The site considered here, on an HPt domain-containing protein from Gilvibacter, poses a problem of mixed chemistry. Its largely helical surface sets hydrophobic side chains among glutamates, histidines, lysines and an arginine, so a binder must cover nonpolar ground while accommodating charges of both signs. Every structure and outcome below was computed, with a prediction model rather than an assay judging each design.

The target sequence was: MEQPNLDYLKEISDGQPEVIAQFVGIIKEEFPGEFEQYQQLMKEKDWQHAAAMVHKLKHKISILGLKEGRAVAVTHEDALKGGDYQHSEAFAAVLNKIEVFLKDK

The starting nanobody was: QVQLVESGGGLVQPGGSLRLSCAASGFTISDSYFNWYRQVPGQGLEWVTSITYEGRKIYADSVKGRFTVSRDNPKSTVSLQMNSLKPEDTGVYYCMAIVFDPDLSFHWGQGTQVTVSS

Residues are numbered sequentially along each chain, not by an antibody scheme. Each step made one or more swaps in the best design so far and was compared with it.

The first step, P102Y, replaced a CDR3 proline whose backbone hydrogen-bonded to target R70. The variant underperformed in silico. The tyrosine only grazed R70, and the neighboring binder residue D101 lost its salt bridges to target K58 and R70. The proline's rigid ring may have held the loop in a shape that presented D101.

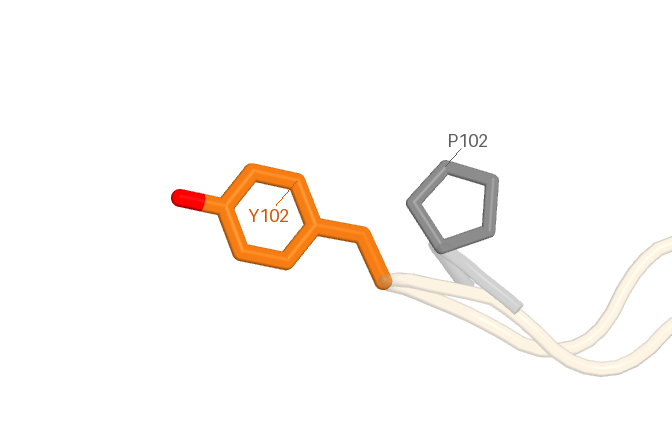
P102Y, with the old binder laid onto the new pose; old side chains are gray, new ones orange and target residues blue, though none lies close enough to be drawn here. The close-ups each come from a single predicted structure, whose polar contacts are dashed; the text goes by what most predictions agree on, which may be fewer bonds.

Next came D31F/R56G/P102T/L104R. In CDR1, D31 had hydrogen-bonded to target H55 and rested against H59; in CDR2, R56 had paired with target E29 and E30; in CDR3, P102 had bonded to target R70 and L104 had lain against Y8 and I63. Predicted affinity fell sharply. F31 met both histidines without the hydrogen bond, glycine offered the glutamates no charge, T102 scarcely reached R70, and R104 kept only Y8. The salt bridges of D101 vanished again, but no single swap could be blamed.

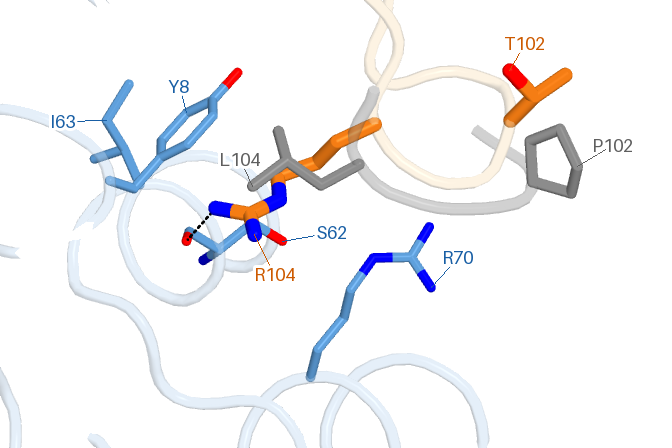
L104R and P102T, with target Y8, S62, I63 and R70.

D31L changed only the aspartate facing target H55 and H59. By the model, this design was less likely to bind. Leucine found no steady partner, the pose shifted, and framework Y37 lost its hydrogen bond to the backbone of target I12. The polar link to H55 probably helped locate the nanobody.

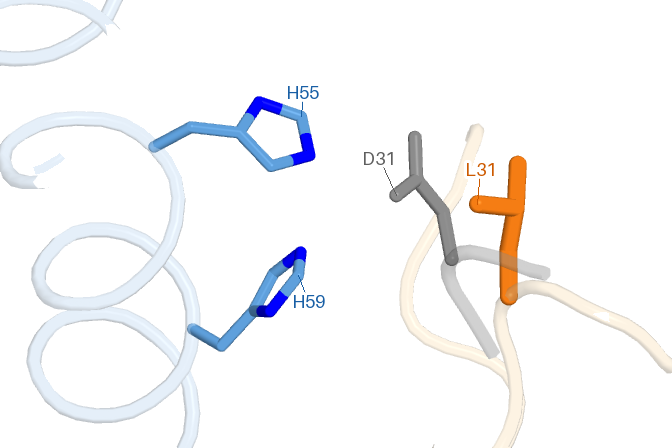
D31L, with target H55 and H59.

F100N exchanged a CDR3 phenylalanine that leaned on target H59 and hydrogen-bonded through its backbone to R70. The swap was predicted to destabilize the complex severely. Asparagine kept the backbone bond and added hydrogen bonds to target S62 and R70, but the H59 contact and the salt bridges of binder D101 were lost. Polar bonds apparently could not replace the ring.

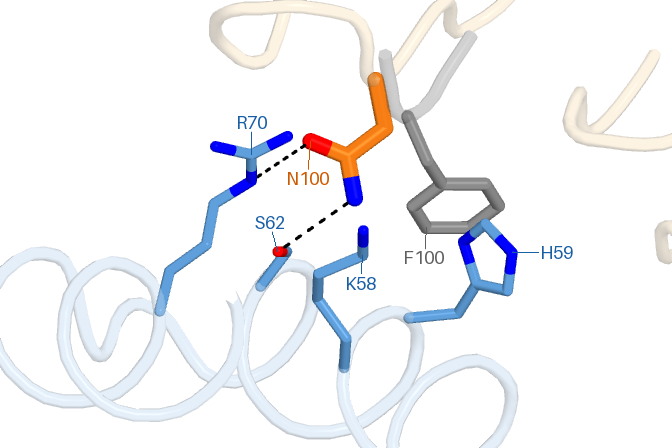
F100N, with target K58, H59, S62 and R70.

In CDR2, T52D altered a threonine that touched target I26. Predicted affinity fell. The aspartate gave up that contact and sat near target E30, where repulsion between carboxylates was a likely cost.

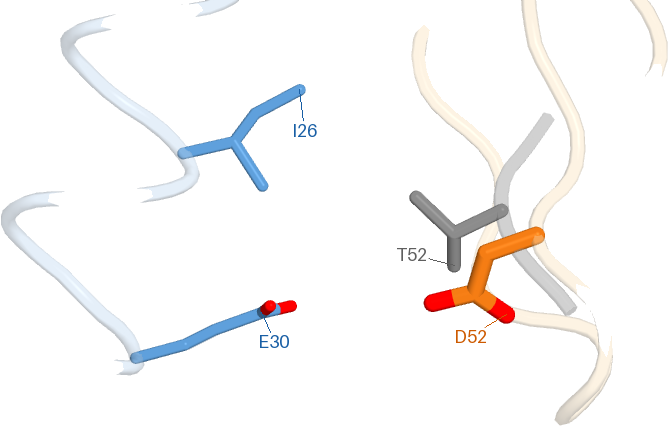
T52D, with target I26 and E30.

F100W returned to the phenylalanine beside target H59 and R70, and it underperformed in silico. Tryptophan covered H59 and I63 but lost the backbone bond to R70, and the pose moved, breaking the bond from binder Y37 to target I12. The larger ring seemed to fit only by displacing the binder.

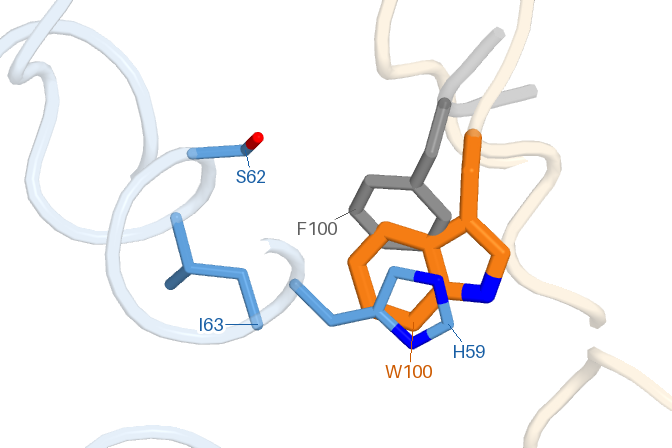
F100W, with target H59, S62 and I63.

The following step combined D31E/Y33L/E54R/D103E. Binder D31 had engaged target H55 and H59, and Y33 had only brushed target E30 and K60. Binder E54 had paired with target K56 while lying close to the like charges of E30 and E34, and D103 had formed a salt bridge with target R70. The combination was predicted to stabilize the complex and became the best design so far. E31 preserved the histidine contacts, L33 settled against target F23, and R54 formed a salt bridge with E34, although E103 hardly reached R70. Turning repulsion into attraction and covering an aromatic ring were both plausible gains, but neither was isolated.

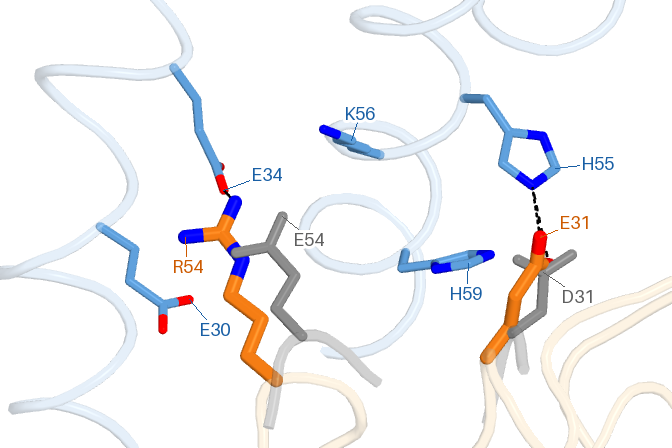
E54R and D31E, with target E30, E34, H55, K56 and H59.

On this new background came I58L/I98L/P102G/F106Y. In CDR2, I58 had touched target Q22 and F23; in CDR3, I98 had spanned target I12 and I63, P102 had bonded to R70, and F106 had covered Y8, E11 and I12. The model judged the result much less likely to bind. L58 traded F23 for I26, L98 lost I63, and Y106 lost Y8. Glycine retained the backbone bond to R70, yet D101 again lost its salt bridges, consistent with a structural role for proline, though the other swaps may have contributed.

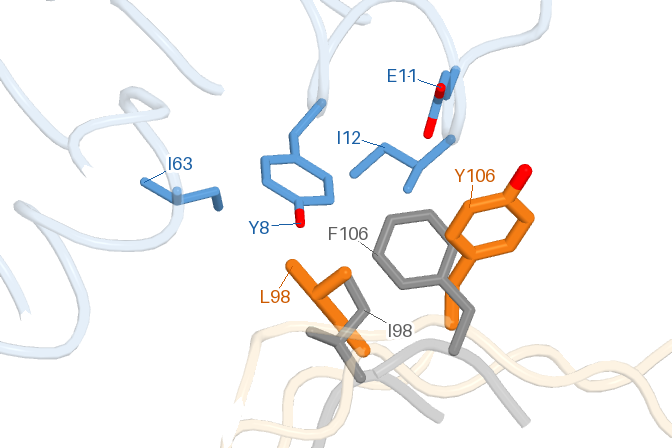
F106Y and I98L, with target Y8, E11, I12 and I63.

P102D put an acid in place of the proline bonded to target R70. Predicted affinity dropped. Despite its complementary charge, the aspartate made only glancing contact with R70, and D101 parted from target K58 and R70. Loop shape evidently mattered more here than charge.

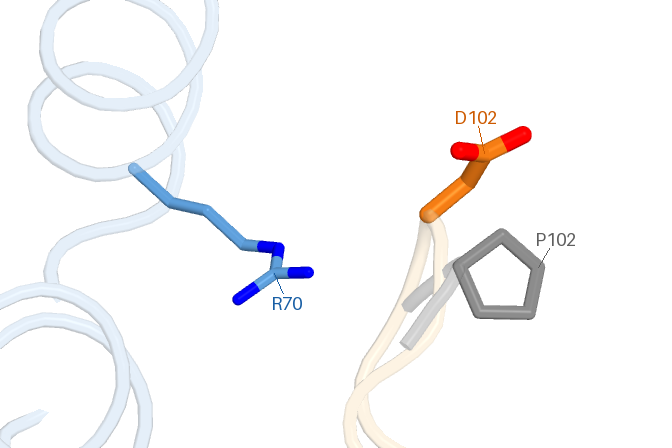
P102D, with target R70.

F106Y, now alone, added a hydroxyl to the ring covering target Y8, E11 and I12. It was predicted to destabilize the complex. Tyrosine gained a hydrogen bond to E11 but left I12, while binder I98 and L104 both lost target I63. The new bond may have come at the price of hydrophobic fit.

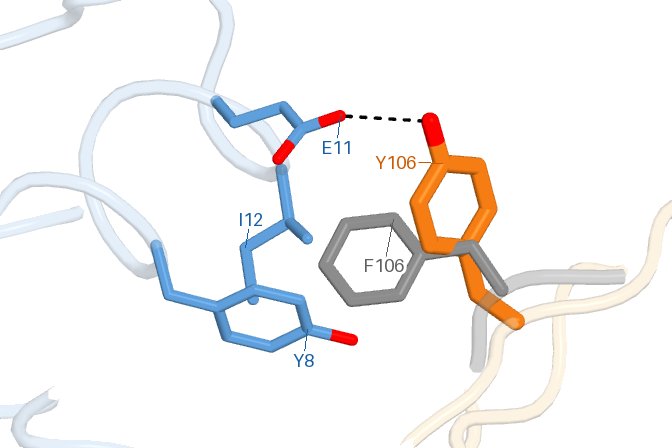
F106Y, with target Y8, E11 and I12.

S50W/Y59K/I98Y/E103Y altered both CDR2 and CDR3. Binder S50 had sat against target F23, Y59 had grazed Q22, I98 had contacted I12 and I63, and E103 had lain at the edge of R70. This design underperformed badly in silico. The model could not place it reliably, so no new contacts could be read; crowding by the larger side chains at 50 and 98 was only a possibility.

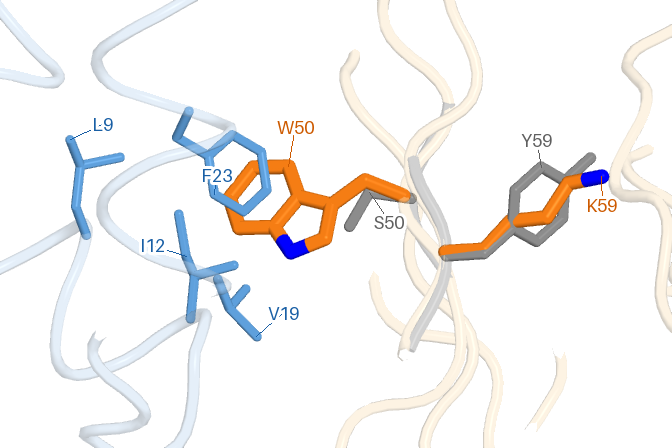
S50W and Y59K, with the variant laid onto the earlier design's pose and target L9, I12, V19 and F23 drawn.

I58W enlarged the isoleucine lying on target Q22 and F23, and predicted affinity fell steeply. Tryptophan contacted Q22 and I26 instead, while binder S50 lost target F23 and binder R56 lost I26. Its bulk probably disturbed the neighbors' fit along this helix.

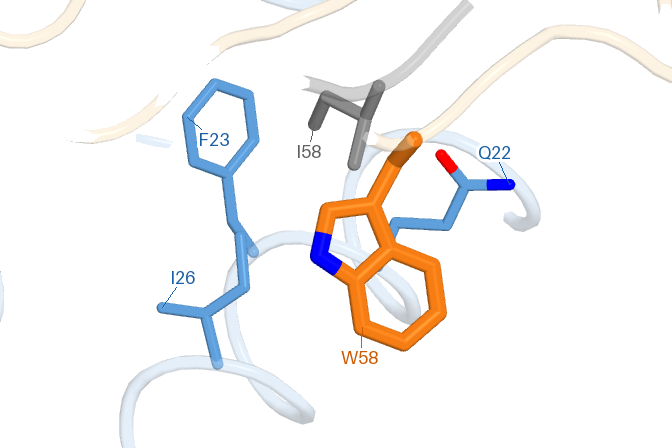
I58W, with target Q22, F23 and I26.

F100T replaced the ring that by then rested on target H59 and I63, with its backbone bonded to R70. By the model, binding became far less likely. Threonine kept the backbone bond, hydrogen-bonded to H59 and touched S62, but it lost I63, and binder L104 left target S62 and I63. As with asparagine, a small polar group seemed a poor substitute for an aromatic face.

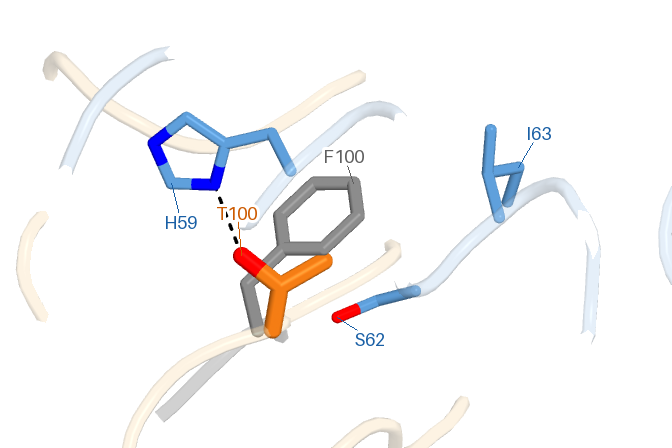
F100T, with target H59, S62 and I63.

I98V trimmed the isoleucine between target I12 and I63. The variant outperformed the best design so far in silico and took its place. Valine held I12 and released I63, while binder F100 gained contact with target S62. The smaller side chain may have let CDR3 settle, although the contacts alone did not explain the gain.

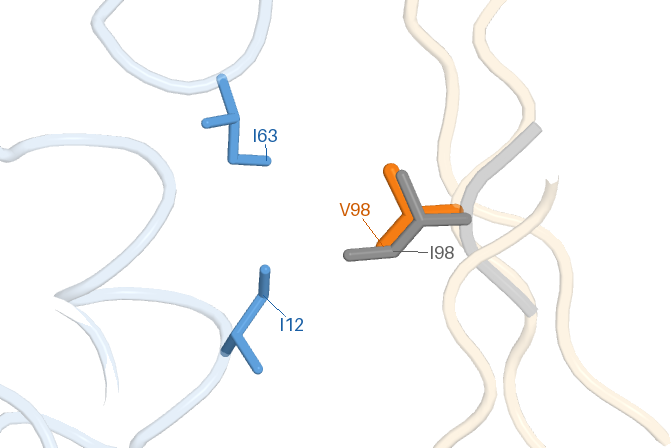
I98V, with target I12 and I63.

E31S shortened the glutamate that hydrogen-bonded to target H55 and lay against H55 and H59. The swap was predicted to be strongly destabilizing, and no dependable binding geometry emerged. Together with the leucine result, this suggested that the histidines favored a carboxylate within reach.

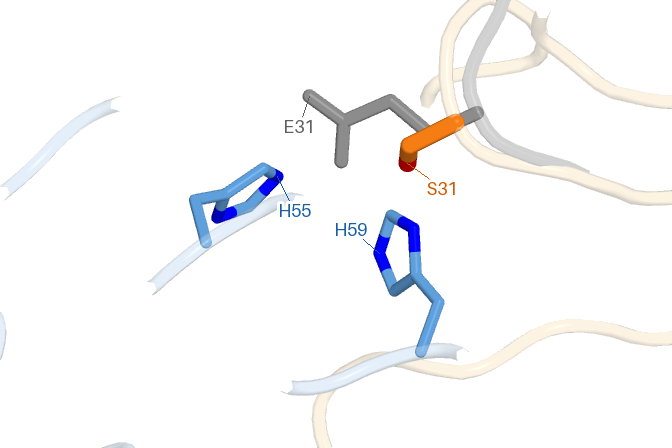
E31S, with target H55 and H59.

Y53D replaced a CDR2 tyrosine that only skimmed target E34, K56 and K60. Predicted affinity rose, and the swap was carried forward. The aspartate had no steady contact of its own. Elsewhere, binder D101 gained a hydrogen bond to target H59, but R56 lost its salt bridge to target E30 and R54 came near target K60. An acid might have suited the nearby lysines, but the contacts left the reason unclear.

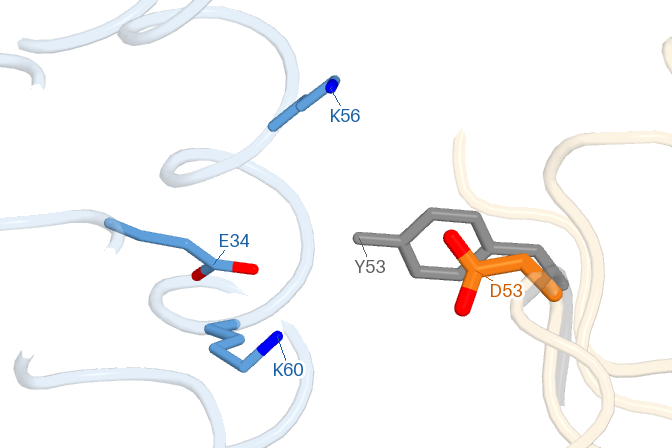
Y53D, with target E34, K56 and K60.

In S50T/R54K/I58L/E103R, the original S50 had touched target F23, and I58 both Q22 and F23. Binder R54 had by then formed salt bridges with target E30 and E34, and E103 with target R70. The variant underperformed in silico. T50 and L58 kept their contacts, with L58 adding target I26, but binder L33 lost F23. K54 retained only the bridge to E34, and R103 could not pair with R70. Poorer charge matching was a plausible cause, though the swaps were not separated.

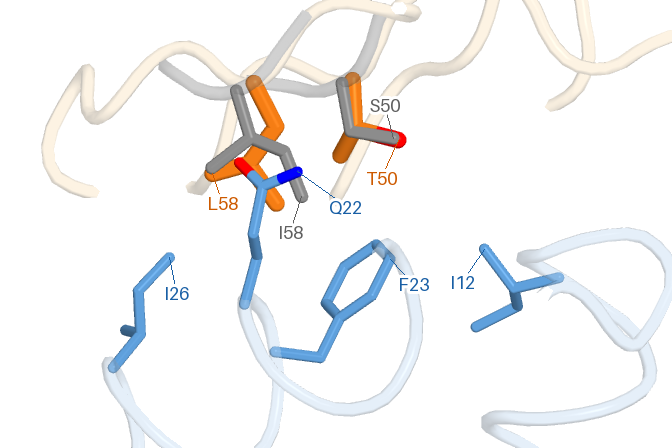
I58L and S50T, with target I12, Q22, F23 and I26.

The best design overall therefore carried D31E/Y33L/Y53D/E54R/I98V/D103E. It far outperformed the starting nanobody in silico, and its interface was predicted with confidence.

Its sequence was: QVQLVESGGGLVQPGGSLRLSCAASGFTISESLFNWYRQVPGQGLEWVTSITDRGRKIYADSVKGRFTVSRDNPKSTVSLQMNSLKPEDTGVYYCMAVVFDPELSFHWGQGTQVTVSS

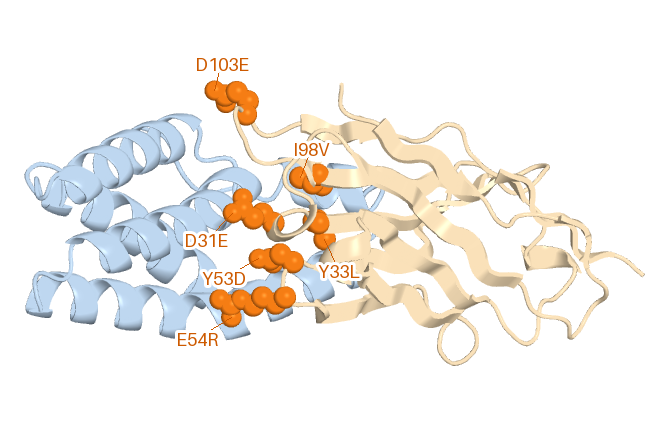
The whole final complex, with the target pale blue, the binder pale orange and side chains that differ from the start as orange spheres.

For this target, the predictions favored closely fitted nonpolar contacts flanked by matched charges. Binder CDR3 carried much of the interface, with F100 against target H59 and I63, a compact V98 on I12, and L104 and F106 covering the patch around Y8. P102 appeared to position D101 for target K58 and R70, with another acid at binder 103 also facing R70. Along the target helix bearing F23, the favored design used L33, a small S50 and I58, with framework Y37 and W47 meeting target I12 and V19. It placed an acid at binder 31 for target H55, arginines at 54 and 56 for target E29, E30 and E34, and aspartate rather than tyrosine at 53. The predictions argued against replacing the proline, putting tryptophan at binder 58 or 100, bringing an acid to 52 beside target E30, and trading the fit of either CDR3 phenylalanine for extra hydrogen bonds.